# Reading substitutions in a minibinder against a cAMP-binding domain

The target was a cAMP-binding domain from Bacillota, of the kind found in CRP and the regulatory subunits of cAMP-dependent protein kinases.

Target sequence: MEQFLQQLHEMELFGKIEKGQIGAMLQCLGAVAKDYAKGEFIFLEGDSLDSVGVVMSGSVQMIKEDVWGQKAILLSLEPGAVFGESFVCGGGSDSTVSFQAAQNSRILLLGFHKVLRTCSSSCIFHHRLIENMVTLLARKNVQLMDKMEVISKKSIRGRILVWLSQQVQRRGSRKFTSSMGRLELADYLCVDRSALTRELGRMQEEGLVLVNKNEFELLMEA

Starting binder, 65 residues: MSRSERIERALRRQQRRLRRLQREKARALEEMDEDPEGAYRALESVFFRLLDVEERRIDVIRRNI

Structure prediction before any mutation:
Amino acid sequence: MEQFLQQLHEMELFGKIEKGQIGAMLQCLGAVAKDYAKGEFIFLEGDSLDSVGVVMSGSVQMIKEDVWGQKAILLSLEPGAVFGESFVCGGGSDSTVSFQAAQNSRILLLGFHKVLRTCSSSCIFHHRLIENMVTLLARKNVQLMDKMEVISKKSIRGRILVWLSQQVQRRGSRKFTSSMGRLELADYLCVDRSALTRELGRMQEEGLVLVNKNEFELLMEA
Amino acid sequence: MSRSERIERALRRQQRRLRRLQREKARALEEMDEDPEGAYRALESVFFRLLDVEERRIDVIRRNI
């Protein structure tokens, strides 16, 4: 469908690839689009993955759960993001994390092994796909480093301040609306939800931040 | 060594590795017009090394949360 191909053409993964060529590329990659309801798992920890996921709409979270179902969020994946590639392309190990739809989502599943092996080595759109993947993976590595920085802080306040600083720097504004609700933010910061709420309250009383629902303003000077 | 110190050391090491890989990517792109096959082999090498770095970062995070 023309809207489907146009949406893909606008994604960074398919950049520098002519819109007319995307249809053939999707057939080559064995691409399948699937819909997932909020809370459904695209990939589970322990799965042997054959496909890379691409978020077309909605949101996906990379998560780790314990045996009691307690959740930590390692990374949030927005439209345009790819996921699962390190387990598919990196030697076929089982996934060490799960990927869960954070809201109703449409995911494009790609047989990415075929890009590396099944088409002729001279196929130009496969070379473009590798180039685009390198760009996306470099960006994902920055996101993982941001997560590492958060968890490197011992205190809840330290984690909140690092996170706020990262949001301000990323957006270029001291005011922003978080895409994560309080429970998700607590899971991302790996802190207790009640403790997060209390600490935000204390920080607001001290004049460090303004908080209204998911709206934040960093008042503290750098 | 504390958990925080292990993570901070890993961060510095990973930052250096990422900068090196981004420079290699930039060099490959500069060579694309004159040596496209060599440039794509270099990009493919960067791709696999980025996957290795990504896997190691995921491991550090999941073990420390």

The binder laid two helices against a mostly helical site. Its first helix followed the target from E131 to K154. Its second ran from target H127, past a hydrophobic patch around F112, L116 and L137, toward the strand residues M62, A72 and L74.

All structures and binding effects here were computational predictions, not experimental measurements. Each candidate was made from the current lead, initially the starting binder, and replaced it only if predicted to be better.

## 1. Candidate E8Q+I65V

The binder bearing E8Q+I65V was predicted to hold the target about as well as the current lead. Q8, in the first helix, gained a hydrogen bond to target S152. At the binder's C-terminus, the shorter V65 kept target A72, I151 and C190 but traded L74 for K64. Neither substitution was kept.

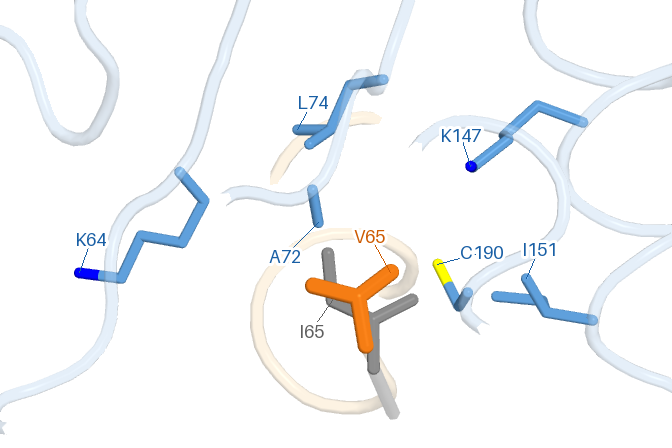
I65V near target A72, L74, I151 and C190, with the old side chain gray, the new one orange and target residues blue. These views use one predicted model apiece and draw its polar contacts as dashes; the text goes by what most predictions agree on, which may be fewer bonds.

## 2. Candidate Y40R+V53I

The computed effect of Y40R+V53I was roughly neutral. In the second helix, arginine rested against target H127 as tyrosine had, suggesting that this contact did not require a ring. Residue 53 only grazed target N141 before and after. The lead stood.

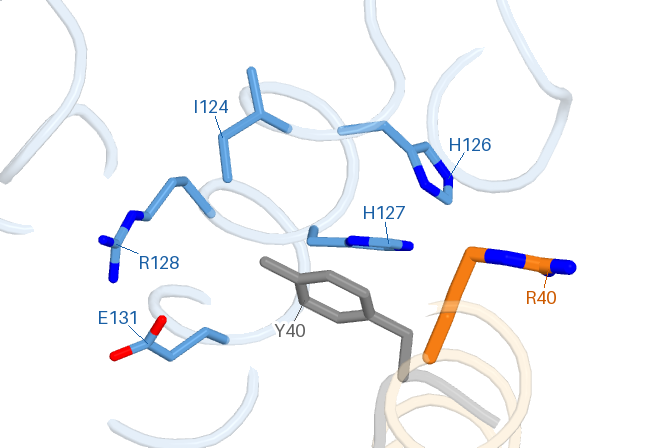
Y40R beside target H127, R128 and E131.

## 3. Candidate E55A

Compared with the current lead, E55A produced about equivalent predicted binding and was set aside. The glutamate had only brushed target S93, and alanine only brushed S86, so this second-helix side chain apparently contributed little.

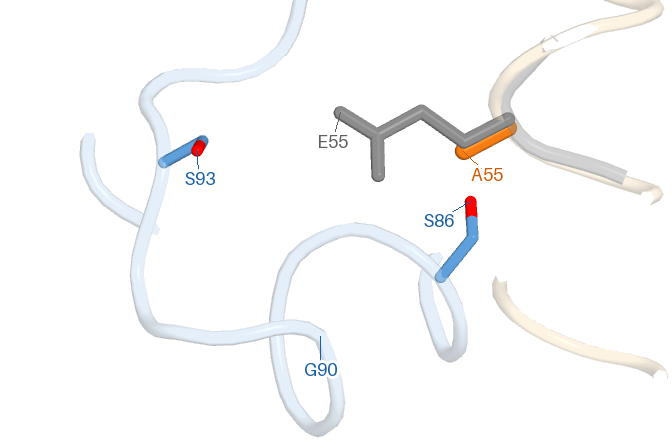
E55A near target S86, G90 and S93.

## 4. Candidate E37N+L51Y

E37N+L51Y was modelled as a far worse binder and was dropped. L51, midway along the second helix, had nestled among target E85, S86, C89 and L137, whereas tyrosine retained only C89. N37 lost faint contacts with target S121 and H127. A bulky ring fitting poorly in leucine's place was the likelier cause, though the substitutions were not tested separately.

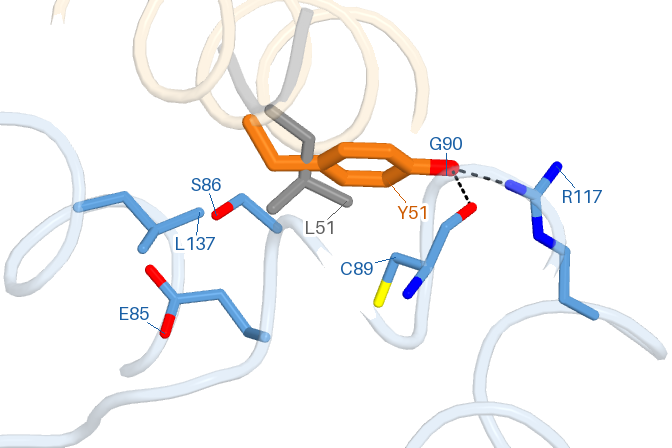
L51Y among target E85, S86, C89 and L137.

## 5. Candidate S4L+E44F

S4L+E44F seemed to hurt predicted binding and was discarded. Near the binder's N-terminus, S4 had hydrogen-bonded to the backbone of target S152, which a leucine side chain cannot do. F44 settled against target L116 and I130, but binder I7 lost target M148. The missing hydrogen bond may have mattered; added hydrophobic contact did not ensure a gain.

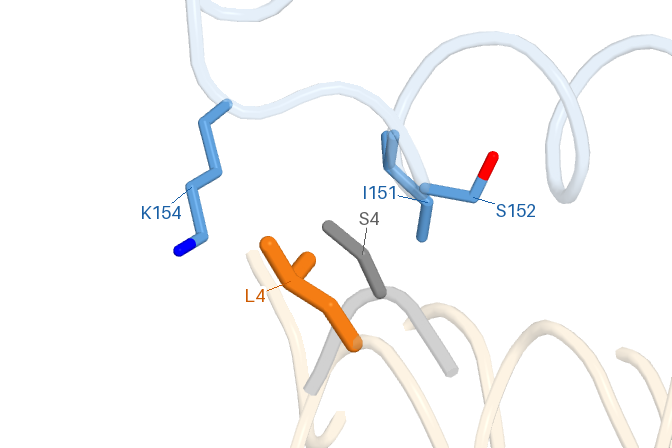
S4L beside target I151, S152 and K154.

## 6. Candidate Q22R+L43Q

Q22R+L43Q lowered predicted affinity sharply, leaving the lead in place. Q22, in the first helix, had skimmed target A138, and arginine found no stable partner. Residue 43, in the second, touched target E131 as either leucine or glutamine. These contacts did not explain so large a loss, although a polar residue at 43 might have disturbed hydrophobic packing.

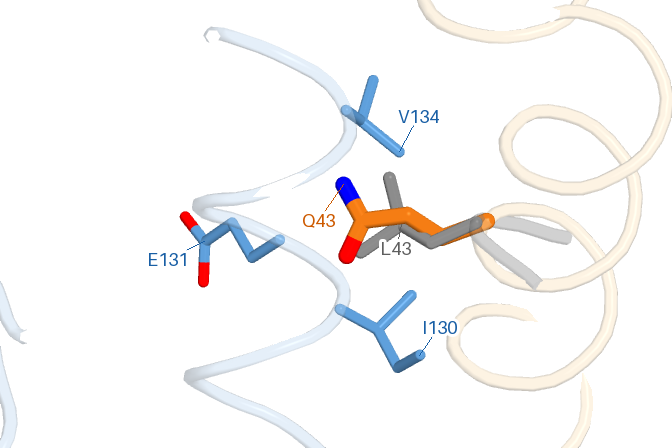
L43Q near target I130, E131 and V134.

## 7. Candidate R3Q+F47W

With R3Q+F47W, the binder was expected to grip less well than the current lead, which was retained. Q3 lost the arginine's hydrogen bond to the backbone of target I151. F47 had occupied the patch of target C89, F112, L116, M133 and L137; tryptophan exchanged C89 for I130, while binder L51 lost target S86. Either the missing bond or crowding by the larger ring could have been responsible.

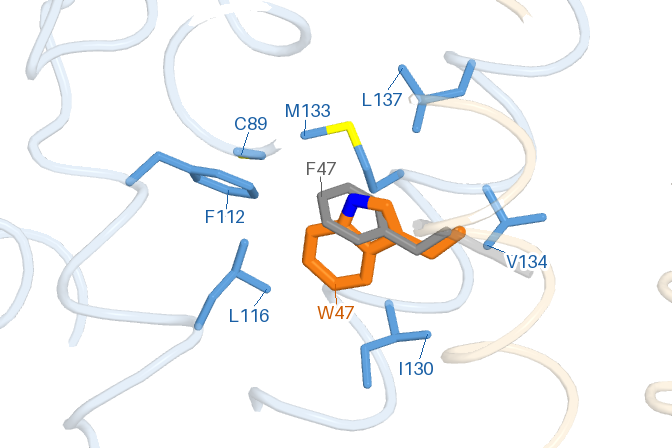
F47W among target C89, F112, L116, I130, M133 and L137.

## 8. Candidate E24R

The predicted effect of E24R was essentially nil, and it was not adopted. Neither side chain at this first-helix position made lasting contact with the target, which probably explained why even a charge reversal passed unnoticed.

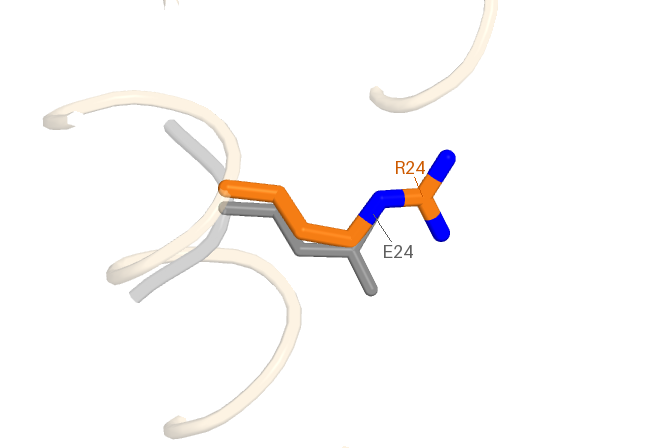
E24R, with no target residue close enough to be drawn.

## 9. Candidate L18M+I58F

L18M+I58F gave looser predicted binding than the current lead and was rejected. In the first helix, M18 kept target N141 but lost A138 and M145. In the second, F58 kept target M62 and reached F87 but lost L144. Both thus gave up hydrophobic contacts with the target's long helix, a plausible cost that could not be assigned to either alone.

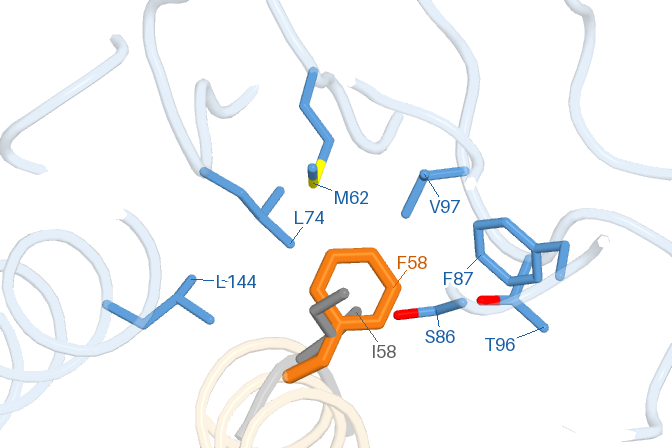
I58F near target M62, F87 and L144.

## 10. Candidate E31A

The models marked E31A as probably neutral, so the lead remained. Late in the first helix, neither glutamate nor alanine engaged the target steadily. Binder S4 lost contact with target K154, but that distant contact had slipped in several unrelated candidates and seemed of little consequence.

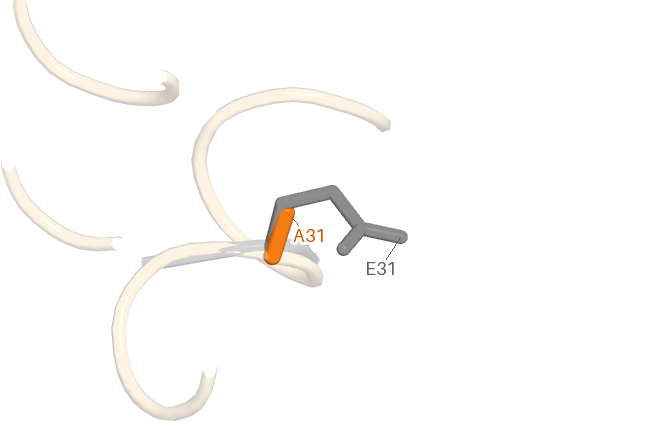
E31A, which had no target residue near enough to show.

## 11. Candidate L50A

L50A appeared to weaken modelled binding and was not kept. In the second helix, leucine had spanned target V134, L137 and A138; alanine reached only L137. Binder V46 picked up target V134, evidently without making up the difference. As a lone substitution, this was direct evidence that position 50 benefited from hydrophobic bulk.

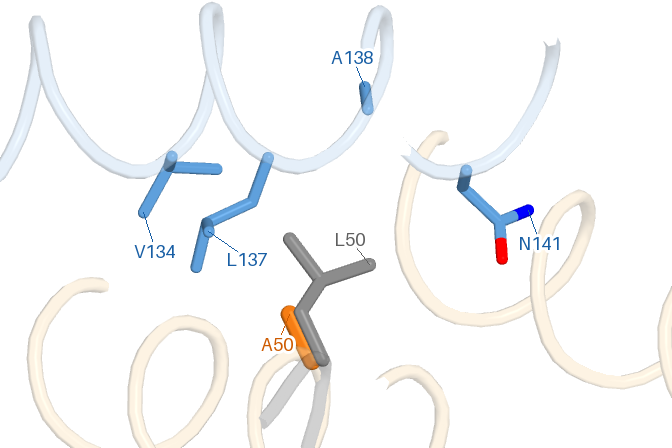
L50A facing target V134, L137, A138 and N141.

## 12. Candidate L11K+Q14L

L11K+Q14L raised predicted affinity and became the current lead. In the first helix, K11 kept target M145 and E149 but lost M148, which L14 now lightly touched. Binder E8 also gained a hydrogen bond to target S152.

Lysine offers a hydrocarbon stem and a positive tip, which may have suited a spot between methionine and glutamate, although no salt bridge was seen. Leucine may likewise have suited the nearby methionines. The credit belonged to the pair.

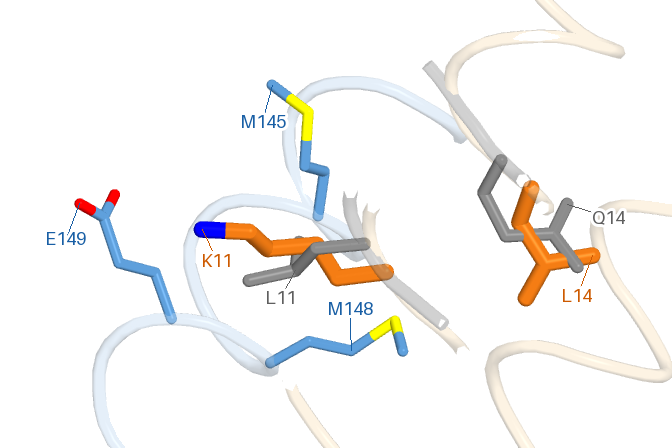
L11K+Q14L beside target M145, M148 and E149.

## 13. Candidate E8Q+I65V

On the new background, E8Q+I65V was again predicted to bind about as well as the current lead and was left out. E8 already hydrogen-bonded to target S152, and glutamine simply preserved that bond. V65 once more exchanged target L74 for K64.

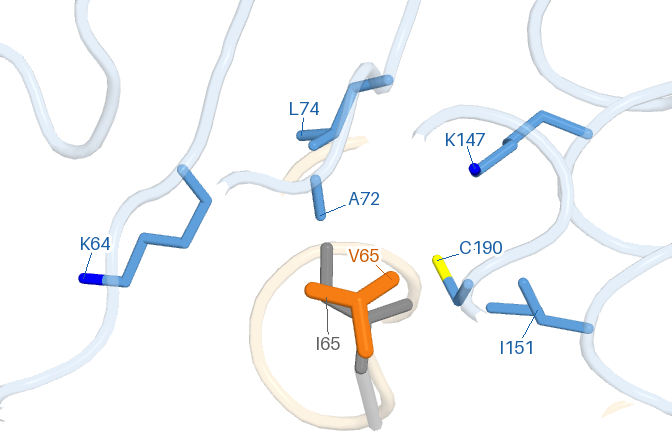
I65V near target K64, A72, L74, I151 and C190.

## 14. Candidate R57A

The computed effect of R57A was favorable, and it was carried into the lead. This second-helix arginine had hydrogen-bonded to target N141 and leaned on L144 and M148; alanine touched only L144. Elsewhere, binder L14 gained target M145, L18 gained V142, and L50 formed a backbone hydrogen bond to N141.

Removing a long, charged side chain may have let the helices seat more comfortably. Burying a charge costs hydration, and the arginine's hydrogen bonds perhaps had not repaid that cost.

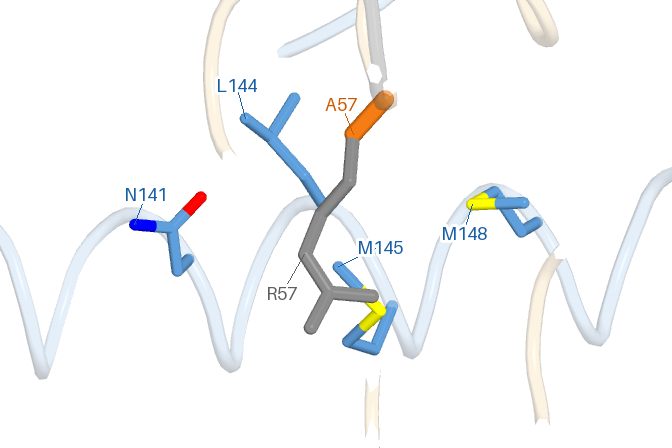
R57A facing target N141, L144, M145 and M148.

## 15. Candidate L18H+I65Q

Against the current lead, L18H+I65Q yielded similar predicted binding and was passed over. H18 kept target V142 and exchanged N141 for A138 and M145. Q65 lost target I151 but retained A72, L74 and C190. Both positions seemed able to accept polar side chains, unless opposing effects cancelled.

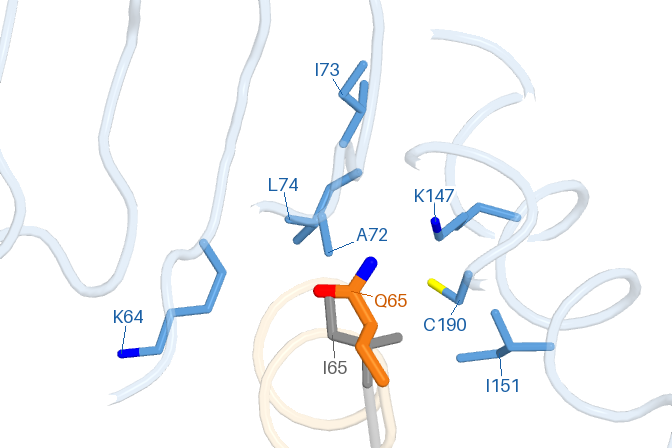
I65Q near target A72, L74, I151 and C190.

## 16. Candidate E8K+I58M

E8K+I58M was modelled as a roughly neutral change and was not retained. K8 lost the hydrogen bond to target S152 and brought a positive charge near K153. M58 reached target F87 while keeping M62 and L144. Since phenylalanine had lost L144, flexible methionine may have fitted this space more easily than a rigid ring.

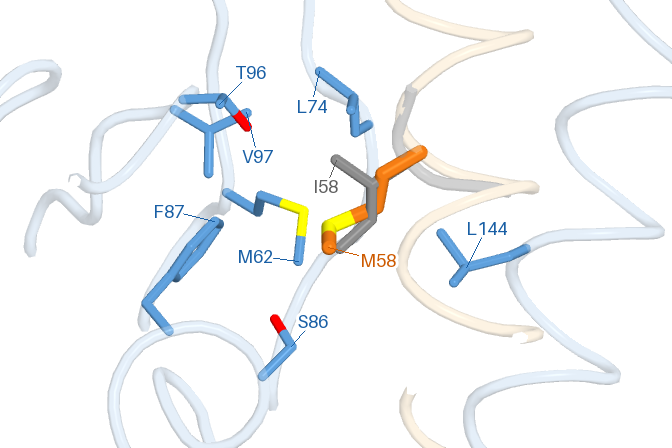
I58M among target M62, F87 and L144.

## 17. Candidate Y40R

Y40R alone seemed not to matter for predicted binding, and the lead kept its tyrosine. Arginine again preserved the contact with target H127, supporting the earlier inference that an aromatic side chain was optional here.

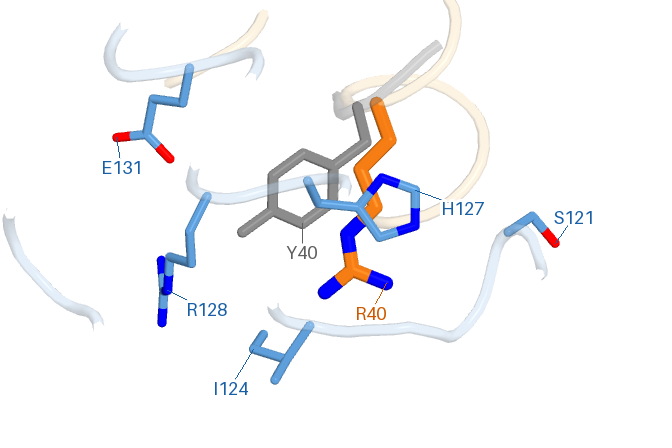
Y40R near target I124, H127 and E131.

## 18. Candidate I7L

I7L left predicted affinity about unchanged and was not taken forward. Early in the first helix, leucine kept target I151 and S152 but lost M148. The position apparently tolerated a differently branched hydrophobic residue of the same size.

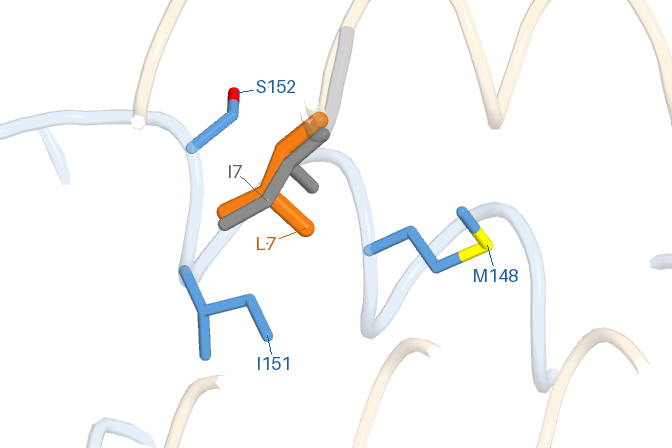
I7L beside target M148, I151 and S152.

## The resulting design

The best design carried L11K+Q14L+R57A. It was predicted to bind far better than the starting binder, with a confidently modelled interface.

Final sequence: MSRSERIERAKRRLQRRLRRLQREKARALEEMDEDPEGAYRALESVFFRLLDVEERAIDVIRRNI

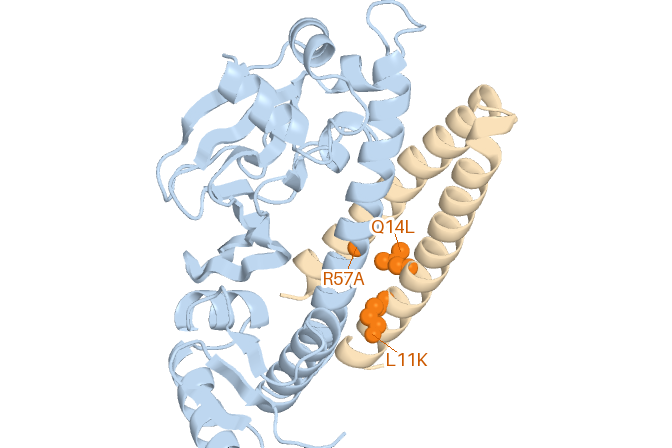
The whole final complex, with the target pale blue, the binder pale orange and side chains differing from the start as orange spheres.

## What this target wants from a binder

The predictions favored a well-fitted hydrophobic face on the binder's second helix: F47 against target F112, L116 and M133, L50 across V134, L137 and A138, and L51 between S86, C89 and L137. Further along, binder I58 and I61 covered target L144, and E54 formed a salt bridge with target K140, although I61 and E54 were never varied.

Around target N141 to E149, the models preferred small alanine at binder position 57, and lysine at 11 together with leucine at 14. Binder positions 24, 31, 40 and 55 tolerated the changes tried, as did 7, 8 and 65.

The predictions argued most directly against shrinking binder L50 or restoring R57. Paired substitutions also suggested avoiding larger rings at 47, 51 and 58, glutamine at 43 or arginine at 22, and the loss of hydrogen-bonding side chains at 3 and 4. Overall, they favored side chains that fitted the available space over those that merely added contacts.